# Designing an antibody Fv against str0998

The target is UPF0223 protein str0998 from Streptococcus thermophilus.

Target sequence: MTKGNYSYPLDPSWSTEEITTVLHFLSQVEKAYESKVDRDQLLEAYKAFKTVVPGKASEKQLDKAFQEASGFSTYQAVRAAKAKEKGFVTLGK

Starting Fv, numbered sequentially along each chain: VH: EVQLVQSGAEVKKPGSSVKVSCKASGYISDFAYYHWVRQAPGQGLEWIGEISSEIGKTNYNQKFKDRATLTVDKSTSTAYMELSSLRSEDTAVYYCARIEFSIPSVGLLEIWGQGTLVTVSS VL: DIQMTQSPSSVSASVGDRVTITCKASQGIYGLTAWYQQKPGKSPKLLIYASGRLQSGVPSRFSDSGSGTDFTLTISSLQPEDFATYFCQQSYNNVYTFGGGTKVEIK

Co-folded model of the target and the binder:
């Protein structure tokens, strides 16, 4: 996927802290596809993301919008991280 | 280029209020937030709160919730921080910072004002 | 409140040195860190936000690492313009909290 040529699915009603939390998680997902990401760092970011987007429906809508824009799946990245005890998640190839 | 210019230094008596302005100029994004941070002499940074420039939603550090008021005048691109019931320990440099989110390839752009010294003395 | 304990409070270093600054959070902050540089009489400048995202115009000699409660800023090769005070910051739970600062001084 091309770097940075897409819009992130941000909500203008979020605080700066909430936006940063969501961007941090999406950045870990991008790393999983574009290179590699530490499994614990991805899951840590996901936990924080869930405090901003706690509903399953809202998370699914965000994942769909992000995947349409970037080609990356937050669901697949989190699933891959949960399947490991340690190490790196690598999805892109 | 975005620039933030703050109002000048102030000397205040205990128990009074101060209102610091922060005017944004240059090319300005629609999706932005103002933060206020203070720094007492010889001390570190202390966050006061934030306000959305578009919708005016505020978020305060609990320490300041009862004394600080953040506002924005969209017509002049100016943010304000008012602190009431001043004490000598409120003597500090007060900074505003503007955070913009640009699209596509969203990055965080953070620009700071020059700071405003507020001195609270008898 | 989440406390950020920053160390050391100062370090003397020479141009070309590798400098490492640490922050310890009083609880897990989920990697939601930022690092700031401040020169005397100037406002703070953001270097790194959201753990690993360099602000535009920040040289690649600045990097961060960490997870859980322990975080570091590294300057791989100190330059003359890098003598300043550095602050860590966390943004978890809708509150910004800064560390006490680290002054990097010329030896």
């Amino acid at each position: 996927m091309t770097k940075g040529n897409y819009s992130y699915p941000l909500d203008p009603s979020w605080s700066t802290e909430e936006i940063t939390t969501v961007l941090h998680f999406l950045s870990q997902v991008e790393k999983a596809y574009e290179s590699k990401v530490d499994r614990d760092q991805l899951l840590e970011a996901y936990k924080a993301f869930k405090t901003v987007v706690p509903g399953k429906a809202s998370e699914k809508q965000l994942d769909k919008a992000f995947q349409e824009a970037s080609g990356f799946s937050t669901y697949q990245a989190v699933r891959a991280a949960k399947a490991k005890e340690k190490g790196f998640v690598t999805l892109g190839k | 280029e975005v620039q933030l210019v703050q109002s000048g230094a102030e000397v205040k008596k205990p128990g009074s209020s101060v209102k610091v302005s922060c005017k944004a100029s240059g090319y300005i994004s629609d999706f932005a937030y103002y933060h206020w941070v203070r720094q007492a002499p010889g001390q570190g940074l202390e966050w006061i709160g934030e306000i959305s420039s578009e919708i005016g939603k505020t978020n305060y550090n609990q320490k300041f919730k009862d004394r600080a008021t953040l506002t924005v005048d969209k017509s002049t691109s100016t943010a304000y921080m008012e602190l009431s019931s001043l004490r000598s320990e409120d003597t500090a440099v007060y900074y505003c910072a503007r955070i913009e989110f640009s699209i596509p390839s969203v990055g965080l752009l953070e620009i700071w004002g020059q700071g405003t010294l507020v001195t609270v003395s008898s | 409140d989440i406390q950020m304990t920053q160390s050391p409070s100062s370090v003397s270093a020479s141009v070309g040195d590798r400098v490492t600054i640490t922050c310890k959070a009083s609880q897990g902050i989920y990697g939601l860190t930022a690092w700031y540089q401040q020169k005397p009489g100037k406002s703070p400048k953001l270097l790194i936000y959201a753990s690993g995202r360099l602000q535009s115009g920040v040289p690649s000699r600045f990097s961060d690492s960490g997870s859980g409660t322990d975080f570091t800023l590294t300057i791989s090769s100190l330059q003359p313009e890098d003598f300043a005070t550095y602050f860590c910051q966390q943004s978890y739970n809708n509150v910004y909290t800064f560390g006490g600062g680290t002054k990097v001084e010329i030896k």

All structures and effects on binding are computed predictions, not measurements.

## The heavy-chain loops and their light-chain neighbours

Q: What happens with heavy-chain Y33F and light-chain Y30L/G31F?

A: The mutant ranks about level with the start, which is retained. Heavy-chain Phe33 lacks the hydroxyl that hydrogen-bonds to the target backbone at Pro12 and Trp14. Light-chain Phe31 gains packing against target Thr21, His24 and Ala48, while light-chain Leu30 loses most of the tyrosine's contacts, so gains and losses may cancel.

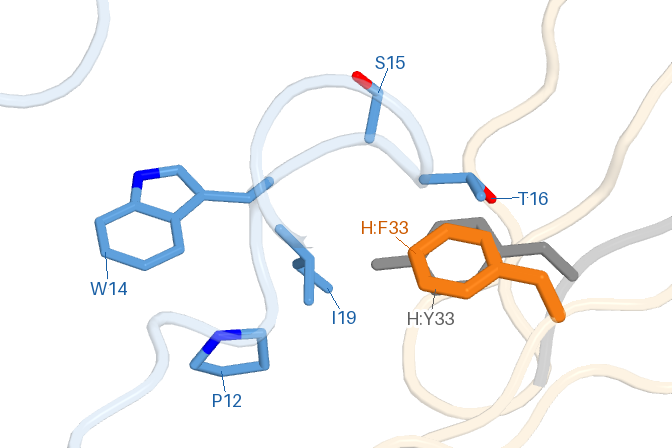
Heavy-chain Y33F near target Pro12, Trp14 and Ile19, with the old side chain gray, the new orange and target residues blue. In every panel, a dashed line is a polar contact in that particular model; the description keeps to bonds found in a majority of the models.

Q: How does heavy-chain E54L/I103L/V106L fare?

A: The modelled interface improves, and these substitutions carry forward. In heavy-chain CDR3, Leu103 and Leu106 reach target Tyr8, Leu10 and Leu23, which their predecessors miss, and the loop gains backbone hydrogen bonds along target Tyr6 to Tyr8. Heavy-chain Leu54 only grazes target Pro12. Covering hydrophobic surface plausibly helps, though no substitution is tested alone.

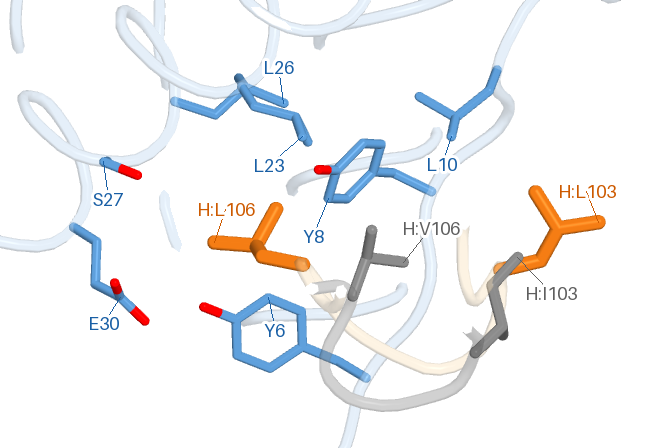
Heavy-chain I103L/V106L near target Tyr8, Leu10 and Leu23.

Q: What about heavy-chain P104S with light-chain Y96W?

A: The ranking hardly moves, and neither is kept. Heavy-chain Ser104 trades proline's backbone hydrogen bonds with target Tyr6 and Ser7 for bonds to Lys3 and Gly4. Light-chain Trp96 loses tyrosine's bond to the target Glu17 backbone.

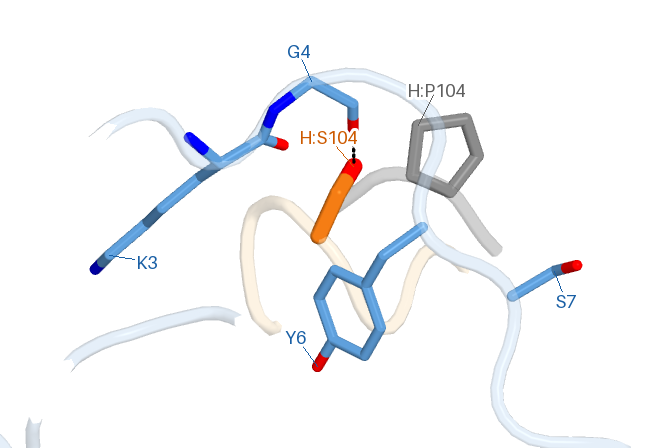
Heavy-chain P104S near target Lys3, Gly4, Tyr6 and Ser7.

Q: What follows from heavy-chain I55T/L103I and light-chain R53I?

A: This mutant ranks far worse and is dropped. The replaced residues contact target Ser13, Ser7, Tyr8, Leu10, Ser27 and Glu30, the last through a salt bridge. The new complex cannot be modelled reliably, so the cause stays uncertain.

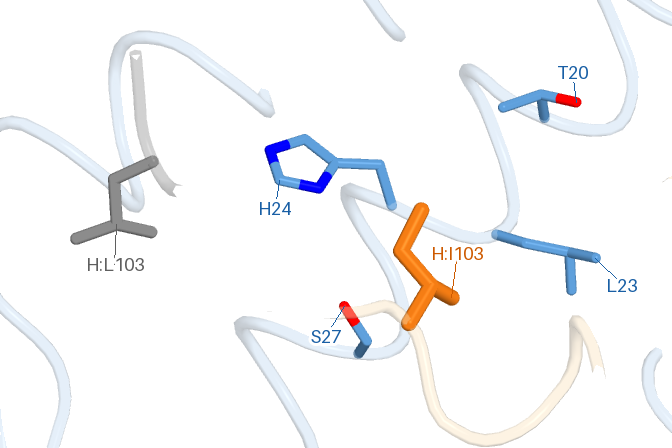
Heavy-chain L103I near target Leu23 and His24, with the old binder overlaid on the new pose.

Q: What does heavy-chain F31L/Y33F do?

A: It ranks better and becomes the best design so far. Heavy-chain Phe33 exchanges a hydrogen bond for added packing on target Trp14 and Thr16, while the smaller heavy-chain Leu31 loosens contact with target Leu10 and Ile19. A nonpolar ring may suit this patch, but the two substitutions cannot be separated.

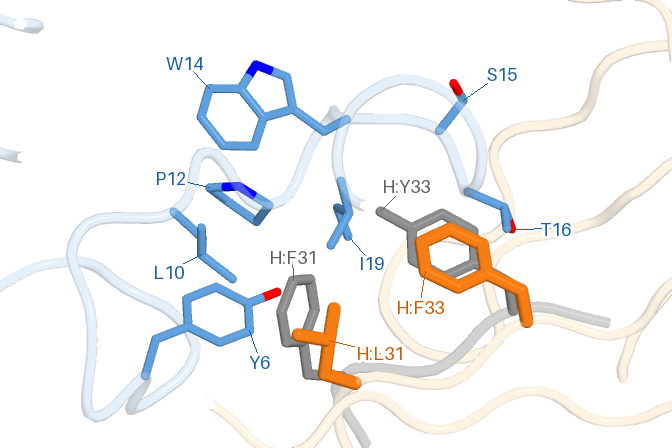
Heavy-chain F31L/Y33F near target Leu10, Trp14, Thr16 and Ile19.

## The helical face around target His24

Q: How do heavy-chain L103T and light-chain Y30N/G31Q compare?

A: They rank about the same and are set aside. The pose shifts, and heavy-chain residue 103 leaves target Tyr8 and Leu10 for Asn5 and Tyr6. Light-chain Asn30 loses packing on target Glu44 and Ala48, while light-chain Gln31 gains a hydrogen bond to target His24.

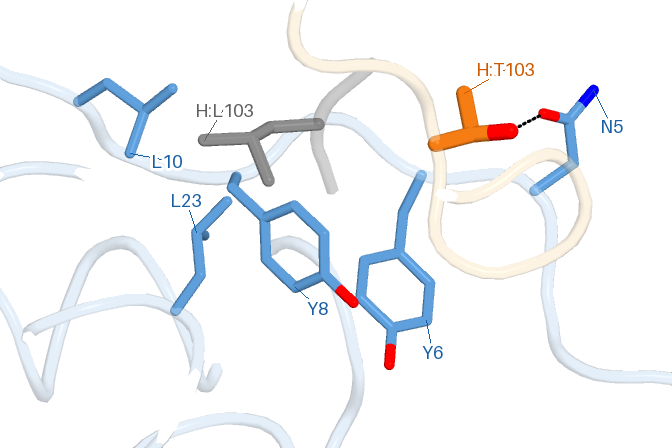
Heavy-chain L103T near target Asn5, Tyr6, Tyr8 and Leu10.

Q: What about heavy-chain S102D/G107S with light-chain G31F?

A: The modelled interface improves greatly, and all three are kept. Where glycine merely brushes target His24, light-chain Phe31 lies across Thr21, His24, Glu44, Ala45 and Ala48. Both heavy-chain positions make little or no contact before or after. The ring is the likeliest contributor, although the earlier mutant containing it shows no net gain.

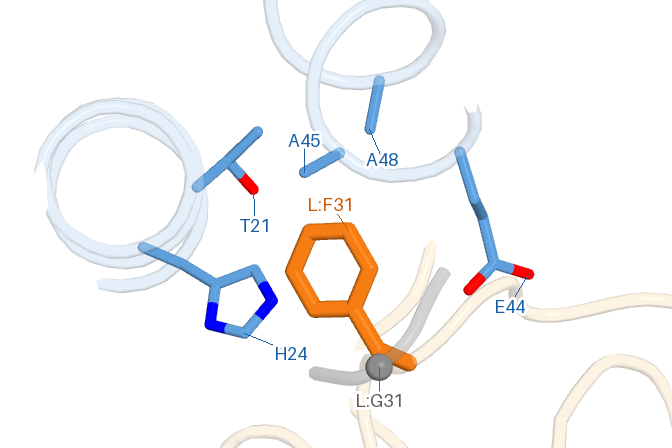
Light-chain G31F near target Thr21, His24, Glu44, Ala45 and Ala48.

Q: What happens with heavy-chain I55M and light-chain L32R/A50Q?

A: The mutant underperforms in silico and is discarded. Light-chain Arg32 adds a salt bridge to target Glu17, light-chain Gln50 adds a hydrogen bond to the target Thr20 backbone, and heavy-chain Met55 loses target Ser13. The new polar contacts may not repay the cost of shedding water.

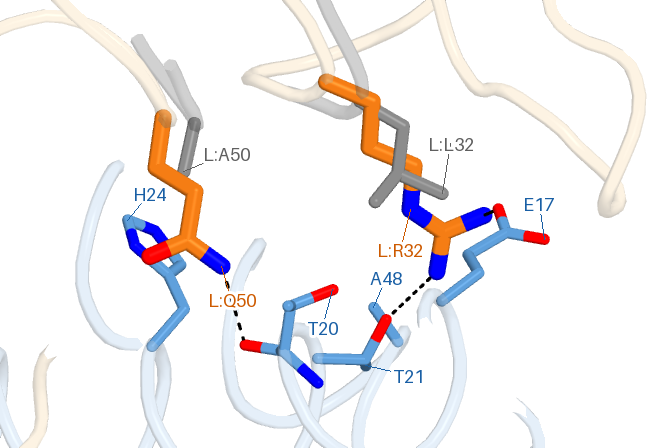
Light-chain L32R/A50Q near target Glu17, Thr20, Thr21 and His24.

Q: Where do heavy-chain E50S and light-chain F31T/N93K rank?

A: They rank worse, so none is adopted. Heavy-chain Ser50 loses glutamate's hydrogen bonds to target Thr16, and light-chain Thr31 loses the ring's packing; either loss could matter. Light-chain residue 93 only skims target Glu17 in both forms.

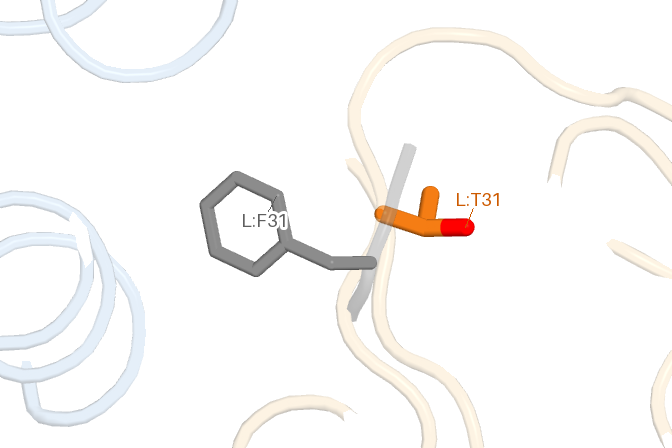
Light-chain F31T, with the old binder overlaid on the new pose and no target residue near enough to draw.

Q: What comes of heavy-chain P104S with light-chain Y30L/R53N?

A: The modelled interface deteriorates, and the best design so far stands. Light-chain Leu30 keeps target Glu44 but loses Lys47 and Ala48. Light-chain Asn53 gives up arginine's hydrogen bond to target Ser27, and heavy-chain residue 104 moves from target Tyr6 to Asn5.

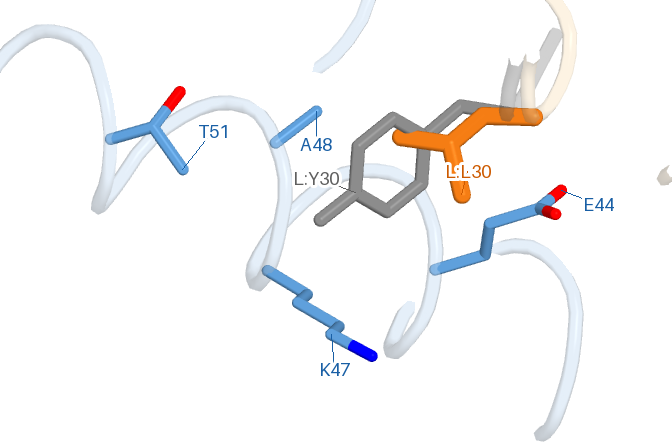
Light-chain Y30L near target Glu44, Lys47, Ala48 and Thr51.

Q: And heavy-chain P104S with only light-chain R53N?

A: The ranking is essentially unchanged, and the pair is not kept. Light-chain Asn53 hydrogen-bonds to target His24 instead of Ser27, and the heavy-chain Ser104 backbone bonds to target Asn5. The previous mutant differs only by light-chain Y30L, suggesting that losing the broad tyrosine ring causes its decline.

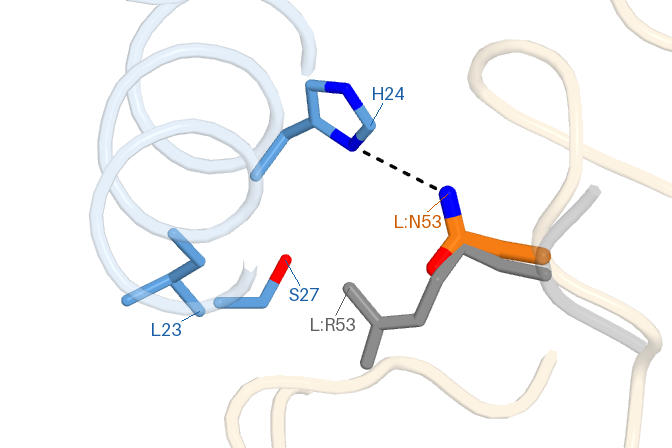
Light-chain R53N near target Leu23, His24 and Ser27.

## The aromatic contacts of both chains

Q: How do heavy-chain F33I/I55T and light-chain F31A fare?

A: They roughly tie with the best design so far, which stays. Heavy-chain Ile33 loses target Ile19, heavy-chain Thr55 loses target Ser13, and light-chain Ala31 makes no lasting contact. The pose shifts and heavy-chain CDR1 picks up target Asn5, but the contacts do not clearly explain the tie.

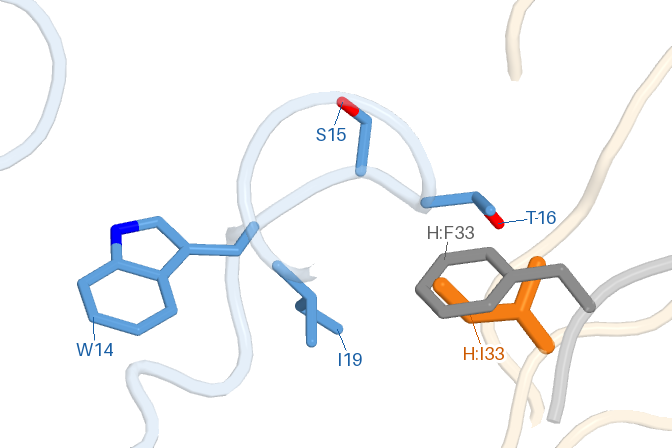
Heavy-chain F33I near target Ser15, Thr16 and Ile19.

Q: What does heavy-chain F33Y/F101L do?

A: It slightly underperforms in silico and is left behind. Heavy-chain Tyr33 regains its hydrogen bond to the target Trp14 backbone. Heavy-chain Leu101 keeps target Ile19 and gains Leu10 but loses Thr16, Thr20 and Leu23, which may explain the dip.

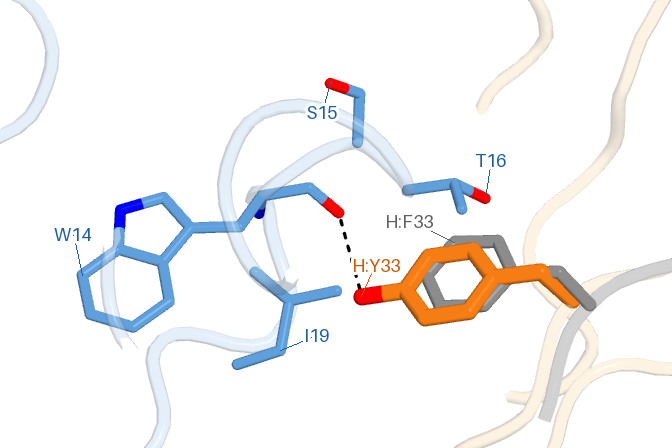
Heavy-chain F33Y near target Trp14, Ser15, Thr16 and Ile19.

Q: What about heavy-chain P104Y with light-chain F31M/A50N?

A: The mutant ranks worse and is not adopted. Light-chain Met31 loses target Thr21 and Glu44, light-chain Asn50 still meets target His24, and heavy-chain Tyr104 adds target Asn5. In this pose, flexible methionine may cover the helices less well than a flat ring.

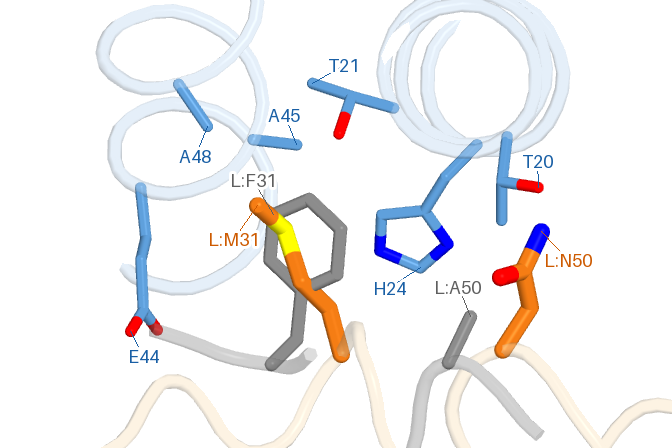
Light-chain F31M/A50N near target Thr21, His24, Glu44 and Ala48.

## The whole interface

The best design overall carries heavy-chain F31L/Y33F/E54L/S102D/I103L/V106L/G107S and light-chain G31F. It ranks far better than the start, with a confidently predicted interface.

Final sequence: VH: EVQLVQSGAEVKKPGSSVKVSCKASGYISDLAFYHWVRQAPGQGLEWIGEISSLIGKTNYNQKFKDRATLTVDKSTSTAYMELSSLRSEDTAVYYCARIEFDLPSLSLLEIWGQGTLVTVSS VL: DIQMTQSPSSVSASVGDRVTITCKASQGIYFLTAWYQQKPGKSPKLLIYASGRLQSGVPSRFSDSGSGTDFTLTISSLQPEDFATYFCQQSYNNVYTFGGGTKVEIK

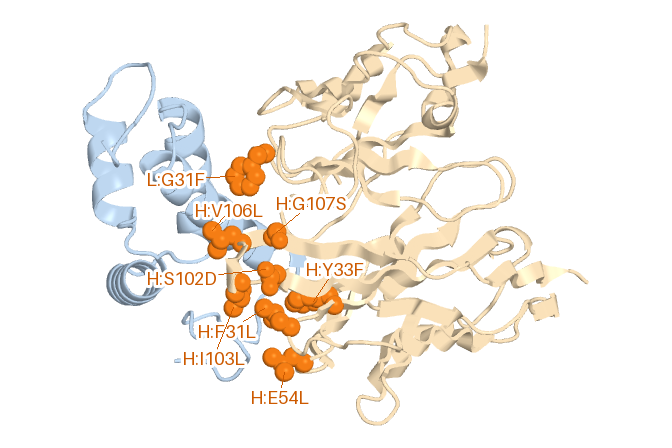
The final complex, with the target pale blue, the binder pale orange and substituted side chains as orange spheres.

The predictions favor broad hydrophobic coverage around a polar anchor. On the heavy chain, that means aromatic Phe33 and Phe101 over target Thr16 and Ile19, aliphatic Leu103 and Leu106 around target Tyr8, and His35 and Glu50 hydrogen-bonding to target Thr16. On the light chain, they favor rings at Tyr30 and Phe31, together covering target His24, Glu44 and Ala48, although one shifted pose tolerates alanine at light-chain position 31.

They disfavor mutants that trim the light-chain Tyr30 ring without compensation, remove heavy-chain Glu50 and light-chain Phe31 together, or bring larger polar side chains to light-chain positions 32 and 50. Because the substitutions come in groups, most of these preferences remain inferences.